Mutational analysis of a nanobody designed against a Lactobacillus cysteine desulfurase

The target was a cysteine desulfurase from an unclassified Lactobacillus, possibly a single domain of it.

Target sequence: MLKEVNTIKGDDKSYRVNKNIKRYSLTDVGFAKTKRGNFVMQRSLDPMDPYTAKKKLKIAIDGDLKLLDMSTTDASGLRAIDIFKNTGDKEAIEQYHFLINNLLDREILEIDE

Starting nanobody, numbered sequentially along the chain: QVQLQESGGGLVQAGGSLRLSCAASGRTFSIYVMGWFRQAPGKEREFVTAIDLYGGSTNYADSVKGRFTISRDNAKNTAYLQMNSLKPEDTAVYYCAGSTRLAADGPSDYAYWGQGTQVTVSS

Co-folded model of the target and the binder:
């Protein structure tokens, strides 16, 4: 659900939309504007096989650039999963952090302290 | 805020087909996932299928794969469930549901529900 602060299942860090966010930065990193006016990005958490990704990161930001939703999902993109559970998916966790750090560096997200 | 209305239910012979519709009205811009659930008498409500309204990705319960197809018409805020090769075990009340979440892990992740439409498959 779009909220001011969001956290994926199993993560200990929460995020919000960066107060300095620019609309062009969203499209530069691969967010697509929906017909409903929101921005959505989906990325593979399988860096070596992006075409048959078993796990994905989905992020939505509302049209006013104030609200955020985040989810890590199975291959369908529709079922939420916990990538931290059972410590078995180190590659997905590393890719998740890589993608999030890029969004932090580009001033799209910020850590909610 | 969002109202969901199912239609298209009814009585059909085994092997037949039905098409269900779910019209969404109200503040529909907040819905990312539309799904179909069903409940037979004396059983718990079960997942049938869902569609991502942004990307069009779909997910199906194993019991309906290859027989049921979910689709959408975003211009009409409507989701459809095409049900082919119907079996008596498909007899249930079918519920349309909408989620404000990017991904849903069960009925509790769906905020909006229709009233249900009866599908009866006779042998």
């Amino acid at each position: 659900m779009l909220k001011e602060v969001n956290t994926i299942k199993g993560d200990d860090k929460s995020y919000r939309v960066n107060k300095n966010i620019k609309r062009y930065s969203l499209t530069d990193v691969g967010f697509a504007k929906t017909k409903r006016g929101n921005f959505v990005m989906q990325r593979s958490l399988d860096p070596m096989d992006p075409y048959t990704a078993k796990k994905k990161l989905k992020i939505a930001i509302d049209g006013d650039l104030k609200l955020l939703d985040m989810s890590t999902t199975d291959a369908s993109g529709l079922r939420a999963i916990d990538i931290f559970k059972n410590t078995g998916d180190k590659e997905a966790i590393e890719q998740y952090h890589f993608l999030i750090n890029n969004l932090l560096d580009r001033e799209i997200l910020e850590i909610d302290e | 805020q969002v109202q969901l209305q199912e239609s298209g239910g009814g009585l059909v012979q085994a092997g037949g087909s039905l098409r269900l519709s779910c019209a969404a009205s109200g503040r529909t811009f907040s819905i990312y996932v539309m799904g179909w659930f069903r409940q037979a008498p004396g059983k718990e409500r079960e997942f049938v299928t869902a569609i991502d309204l942004y990307g069009g990705s779909t997910n199906y319960a194993d019991s309906v794969k290859g027989r049921f197809t979910i689709s959408r018409d975003n211009a009409k805020n409507t989701a459809y469930l095409q049900m082919n090769s119907l079996k008596p075990e498909d007899t249930a009340v079918y519920y349309c549901a909408g989620s404000t979440r990017l991904a849903a892990d069960g009925p509790s992740d769906y905020a909006y529900w229709g009233q249900g439409t009866q599908v009866t498959v006779s042998s």

All structures and effects described here were predicted by computation, and real binding may differ.

The first variant changed T to I at position 100 in CDR3, where threonine grazed the target's M1, L2 and D69. The modelled interaction became much weaker. No reliable binding pose emerged, and such faint original contacts do not explain why.

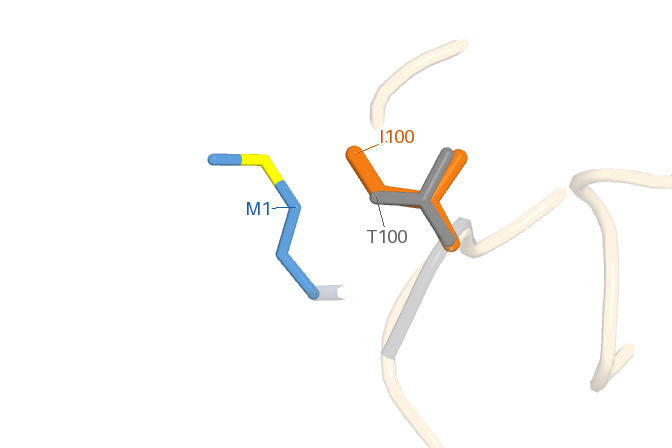
T to I at position 100 near target M1, with the old side chain gray, the new one orange and target residues blue. Here and below, any dashes link polar atoms that lie close in one sampled model; a bond that most other predictions lack is treated as absent in the text.

Also in CDR3, L was changed to F at position 102. Leucine lay against the target's strand residues K58, I59, A60, D69 and M70, with backbone hydrogen bonds to K58 and D69. The modelled interaction weakened sharply. The complex could not be placed with confidence, perhaps because a rigid ring was too bulky for the site.

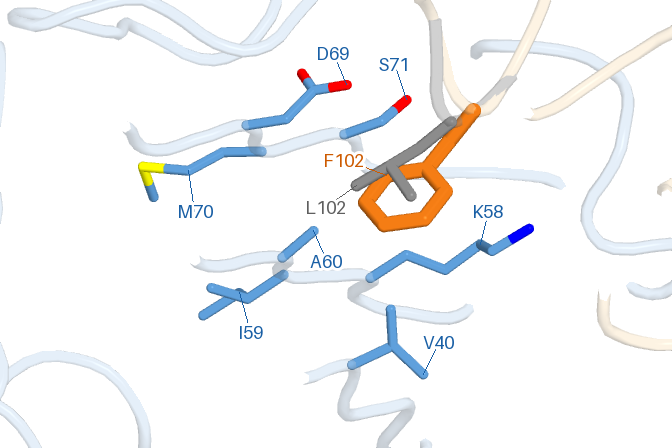
L to F at position 102, with target V40, K58 to A60 and D69 to S71.

The same leucine, with its strand contacts, was changed from L to M at position 102. A much weaker modelled interaction followed. Again there was no dependable pose, suggesting that leucine's branched shape mattered as well as its hydrophobicity.

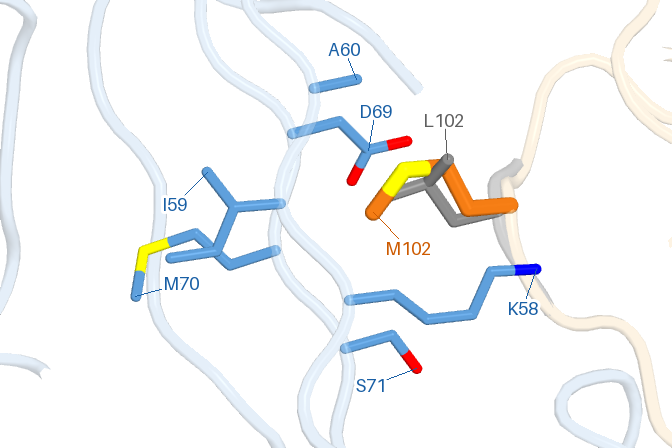
L to M at position 102, with target K58 to A60 and D69 to S71.

In CDR2, S was changed to I at position 57, where serine brushed the target's S76 and L78. This weakened the modelled interaction greatly. The pose was uncertain, and a branched, nonpolar group may have suited this partly polar surface poorly.

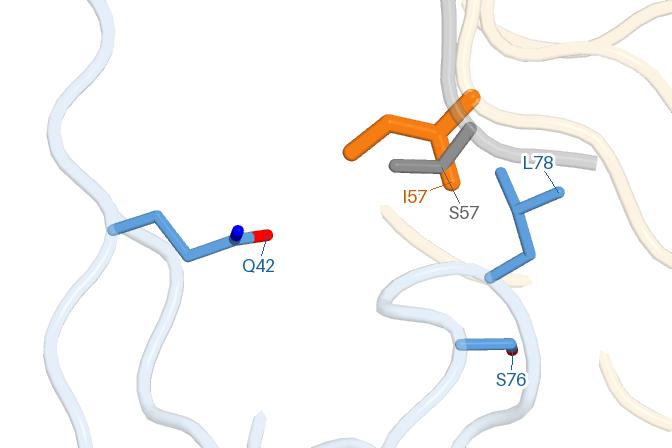
S to I at position 57, with target Q42, S76 and L78.

One variant combined F to V at position 29 in CDR1 with L to D at position 102. The phenylalanine rested on target R36, and the leucine on the strands. Together they left the modelled interaction far weaker. No credible pose remained. Aspartate beside target D69 could be repelled, but neither mutation was tested alone.

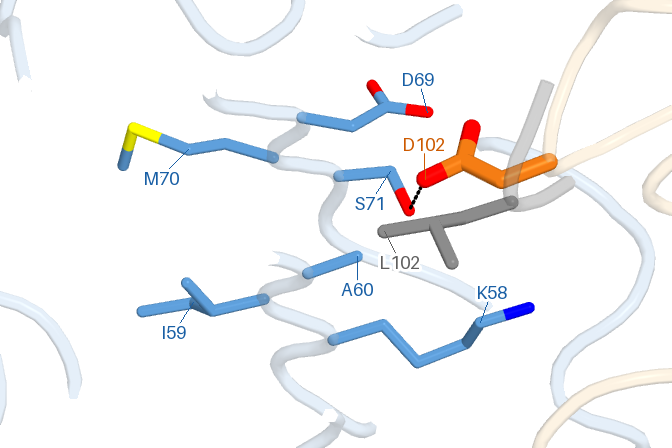
L to D at position 102, with target K58 to A60 and D69 to S71.

Changing F to N at position 29 replaced the ring that lay on target R36. The modelled interaction was weaker. The prediction did not settle on a pose, leaving the cause unclear.

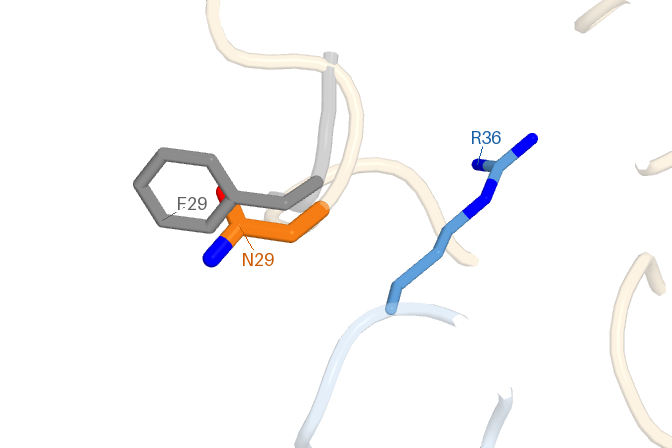
F to N at position 29, with target R36.

Next door, S was changed to D at position 30, which had no consistent target contact. The modelled interaction grew stronger, and this variant became the current lead. Aspartate only skimmed target L2. Elsewhere, the nanobody's D105 gained packing on target R79, while its D52 lost packing on target L78. These small shifts do not clearly account for the gain.

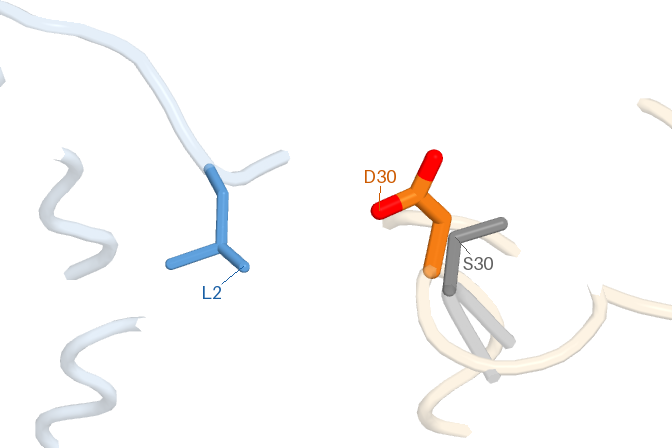
S to D at position 30, with target L2.

In CDR3, D was changed to M at position 105, where aspartate packed against target R79 and formed a salt bridge with it. The result was a stronger modelled interaction, and the mutation joined the current lead. Methionine lay across both L78 and R79 of the target loop. Covering their nonpolar carbons was probably worth more than the salt bridge.

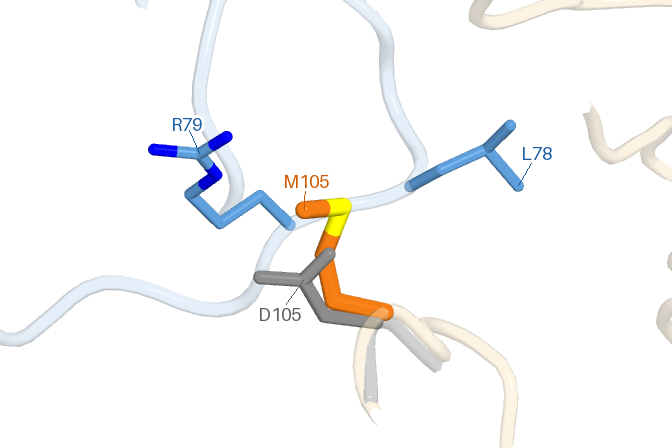
D to M at position 105, with target L78 and R79.

In CDR2, Y was changed to R at position 54, where the ring covered target T34 and V40. The modelled interaction fell off steeply. Arginine retained only V40. The nanobody's Y32 also lost its packing on target L2 and A60, although its T100 gained packing on target M1. A flexible, charged chain presumably covered this patch less well than a flat ring.

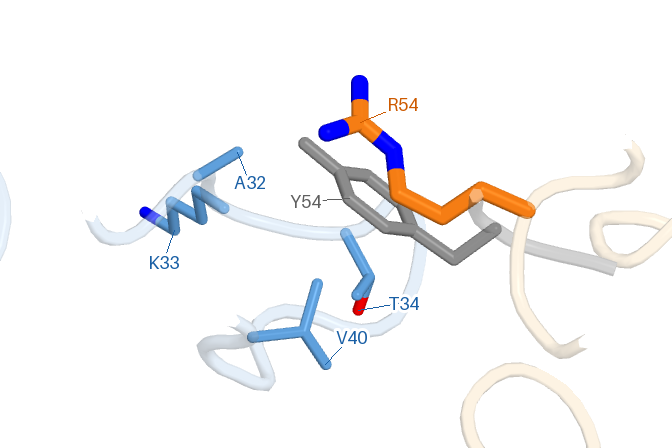
Y to R at position 54, with target A32, K33, T34 and V40.

The methionine spanning target L78 and R79 was then changed, M to E at position 105. This made the modelled interaction weaker. Glutamate packed on R79 and restored the salt bridge, and the nanobody's L102 gained a backbone hydrogen bond to target D69, but the contact from position 105 to L78 disappeared. Both acids thus pointed to nonpolar coverage of L78 as the more valuable feature.

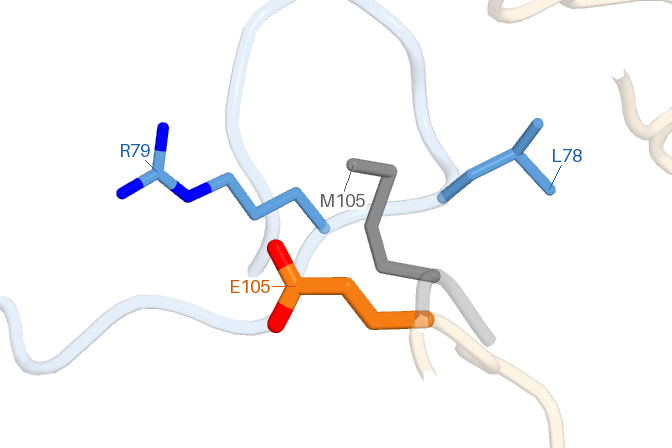
M to E at position 105, with target L78 and R79.

Changing F to Y at position 29 added a hydroxyl to the ring on target R36. The modelled interaction weakened. Tyrosine packed on target K35 as well as R36, so the contacts give no evident reason for the decline.

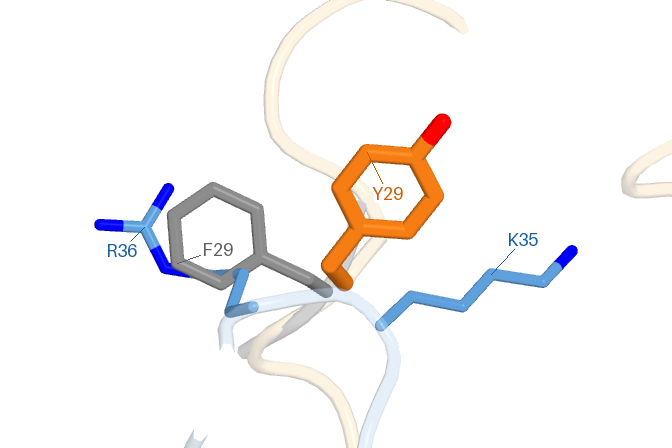
F to Y at position 29, with target K35 and R36 and the old nanobody superimposed on the new pose.

The ring on target R36 was also exchanged for an acid, F to E at position 29. The modelled interaction was essentially unchanged, and the current lead was kept. Glutamate hardly reached R36, but the nanobody's D30 now packed on target T34 and hydrogen-bonded to it and to the R36 backbone. The nanobody's Y32 lost its packing on target L2 and A60. These gains and losses may have cancelled.

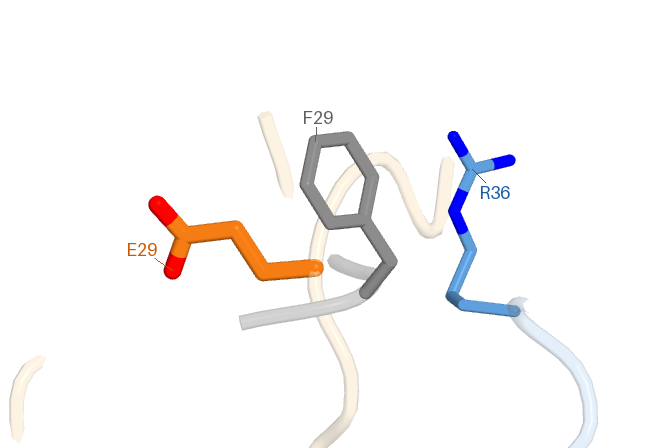
F to E at position 29, with target R36.

Another variant paired F to N at position 29 with I to L at position 31. In the current lead, F29 lay on target R36 and I31 made no lasting contact. The modelled interaction came out much weaker. N29 still packed on R36 and made a backbone hydrogen bond to target N38, while L31 made one to R36. These contacts do not explain the loss, and although asparagine had been unfavorable earlier, leucine's share is unknown.

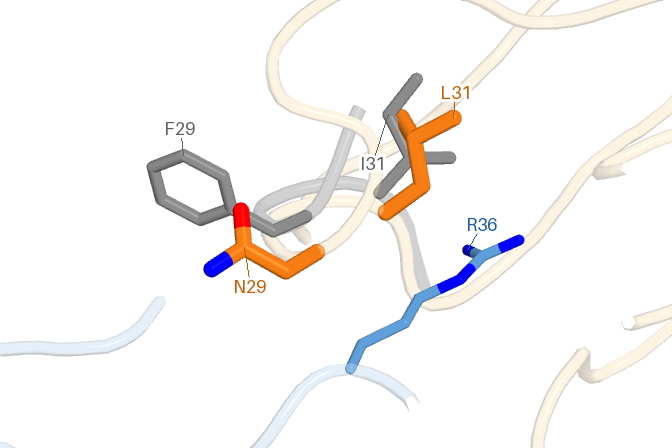
F to N at position 29 and I to L at position 31, with target R36.

S to D at position 57 was combined with P to E at position 107 in CDR3. Serine lightly touched target Q42, K56, S76 and L78, while proline had no steady contact. The pair strengthened the modelled interaction, and both were carried into the current lead. D57 formed salt bridges with target K56 and K58 and packed on S76 and G77. E107 stayed clear of the target, and the nanobody's L102 lost its backbone hydrogen bond to K58. Pairing an acid with two lysines is a plausible explanation, though the mutations were not separated.

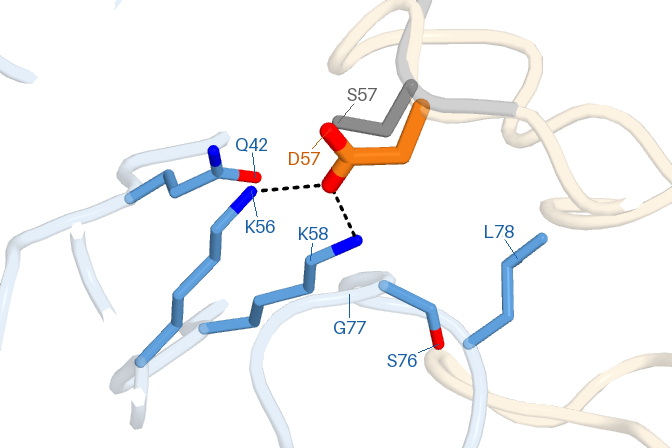
S to D at position 57, with target Q42, K56, K58 and S76 to L78.

F to D at position 29 was then paired with L to M at position 102. F29 rested on target R36, and L102 on target K58 to A60 and D69 to S71. A weaker modelled interaction resulted. D29 still packed on R36, while M102 made a backbone hydrogen bond to K58 but missed M70 and S71. Reduced strand coverage may have contributed, but either mutation could have been responsible.

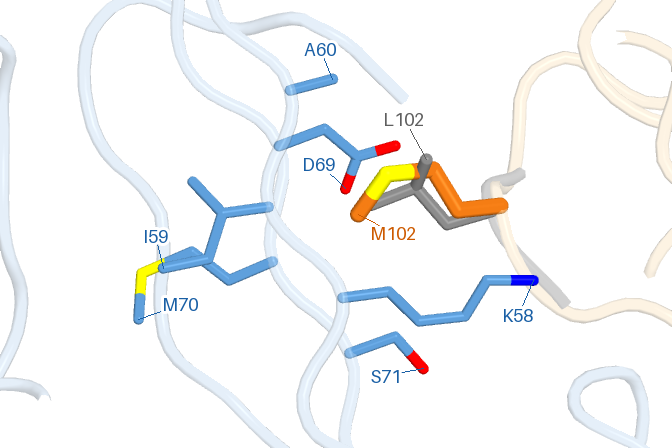
L to M at position 102, with target K58 to A60 and D69 to S71.

L to M at position 102 was also made alone in the current lead, replacing the leucine on those same strands. Here too the modelled interaction was weaker. Methionine kept all the packing partners except target S71. As in the starting design, an unbranched chain seemed to fill the site less well.

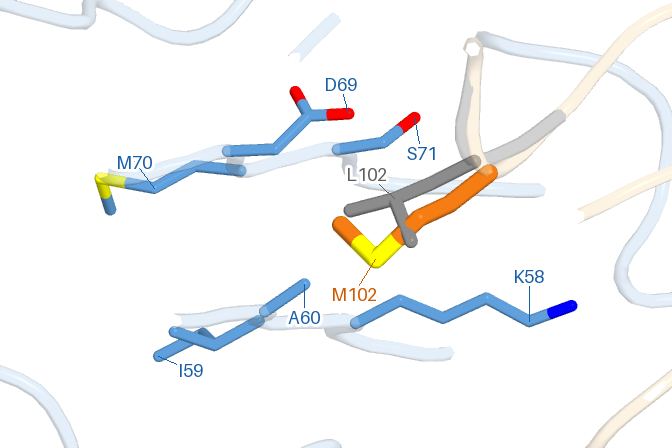
L to M at position 102 as a single mutation, with target K58 to A60 and D69 to S71.

In CDR2, G was changed to D at position 55, which only just met target Q42. The modelled interaction became far weaker. Aspartate grazed target Q42 and K58 without forming a salt bridge. The loop may need glycine's backbone freedom, or the charge may have sat badly near the nanobody's D52 and D57.

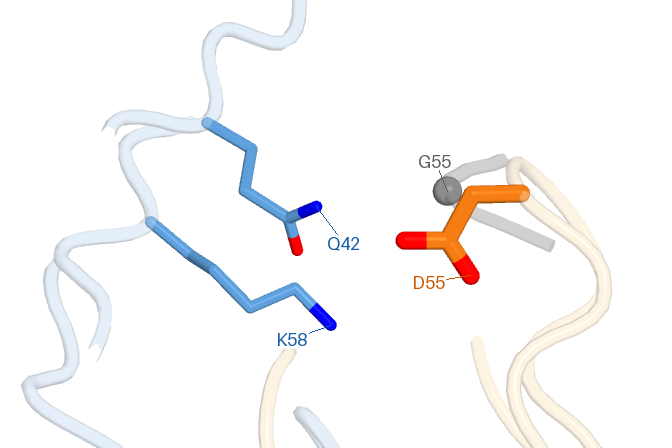
G to D at position 55, with target Q42 and K58.

In CDR3, A was changed to V at position 104, whose backbone hydrogen-bonded to that of target L78. This left the modelled interaction much weaker. Valine kept that bond and added one to the target's A80 backbone, and the nanobody's L102 regained its bond to K58. However, the nanobody's M105 shifted from L78 to A80, and its D57 lost the K58 salt bridge and G77 packing. The extra bulk probably displaced these contacts.

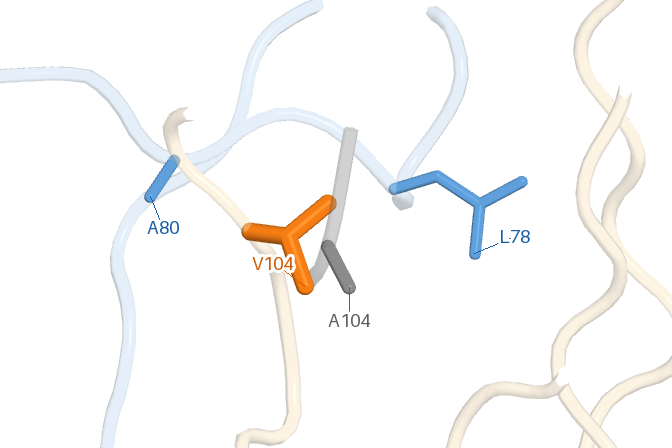
A to V at position 104, with target L78 and A80.

The best design carried S to D at position 30, S to D at position 57, D to M at position 105 and P to E at position 107. Its modelled interaction was far stronger than that of the starting nanobody, and its interface was predicted with confidence.

Final sequence: QVQLQESGGGLVQAGGSLRLSCAASGRTFDIYVMGWFRQAPGKEREFVTAIDLYGGDTNYADSVKGRFTISRDNAKNTAYLQMNSLKPEDTAVYYCAGSTRLAAMGESDYAYWGQGTQVTVSS

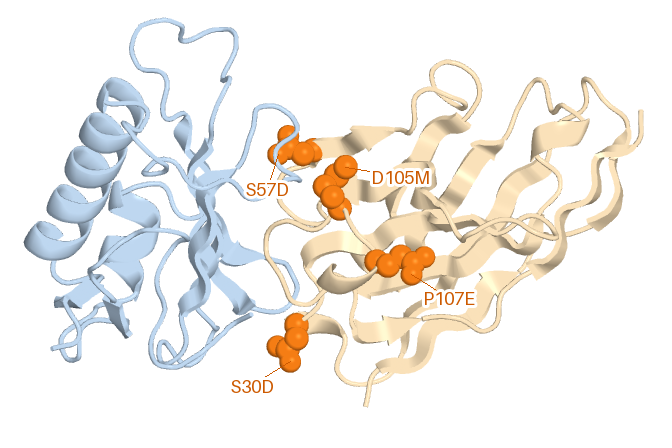
The final complex, with the target pale blue, the nanobody pale orange and the mutated side chains as orange spheres.

For this target, the predictions favor a nonpolar core flanked by well-placed acids. On the nanobody, they favor leucine at 102 against the target's strands, a small residue at 104 pairing with the L78 backbone, and methionine at 105 over L78 and R79. Tyrosine at 54 covers target T34 and V40, D52 pairs with K58, and D57, introduced together with E107, pairs with K56 and K58. The nanobody's Y32, V33 and A103 also contribute contacts but were not varied. Aspartate is favored over serine at 30 for unclear reasons, and phenylalanine at 29 lies on target R36, although glutamate did about as well. The predictions argue against replacing L102 or G55, asparagine or tyrosine at 29, arginine at 54, isoleucine at 57 or 100, added bulk at 104, and giving up L78 packing for a salt bridge at 105.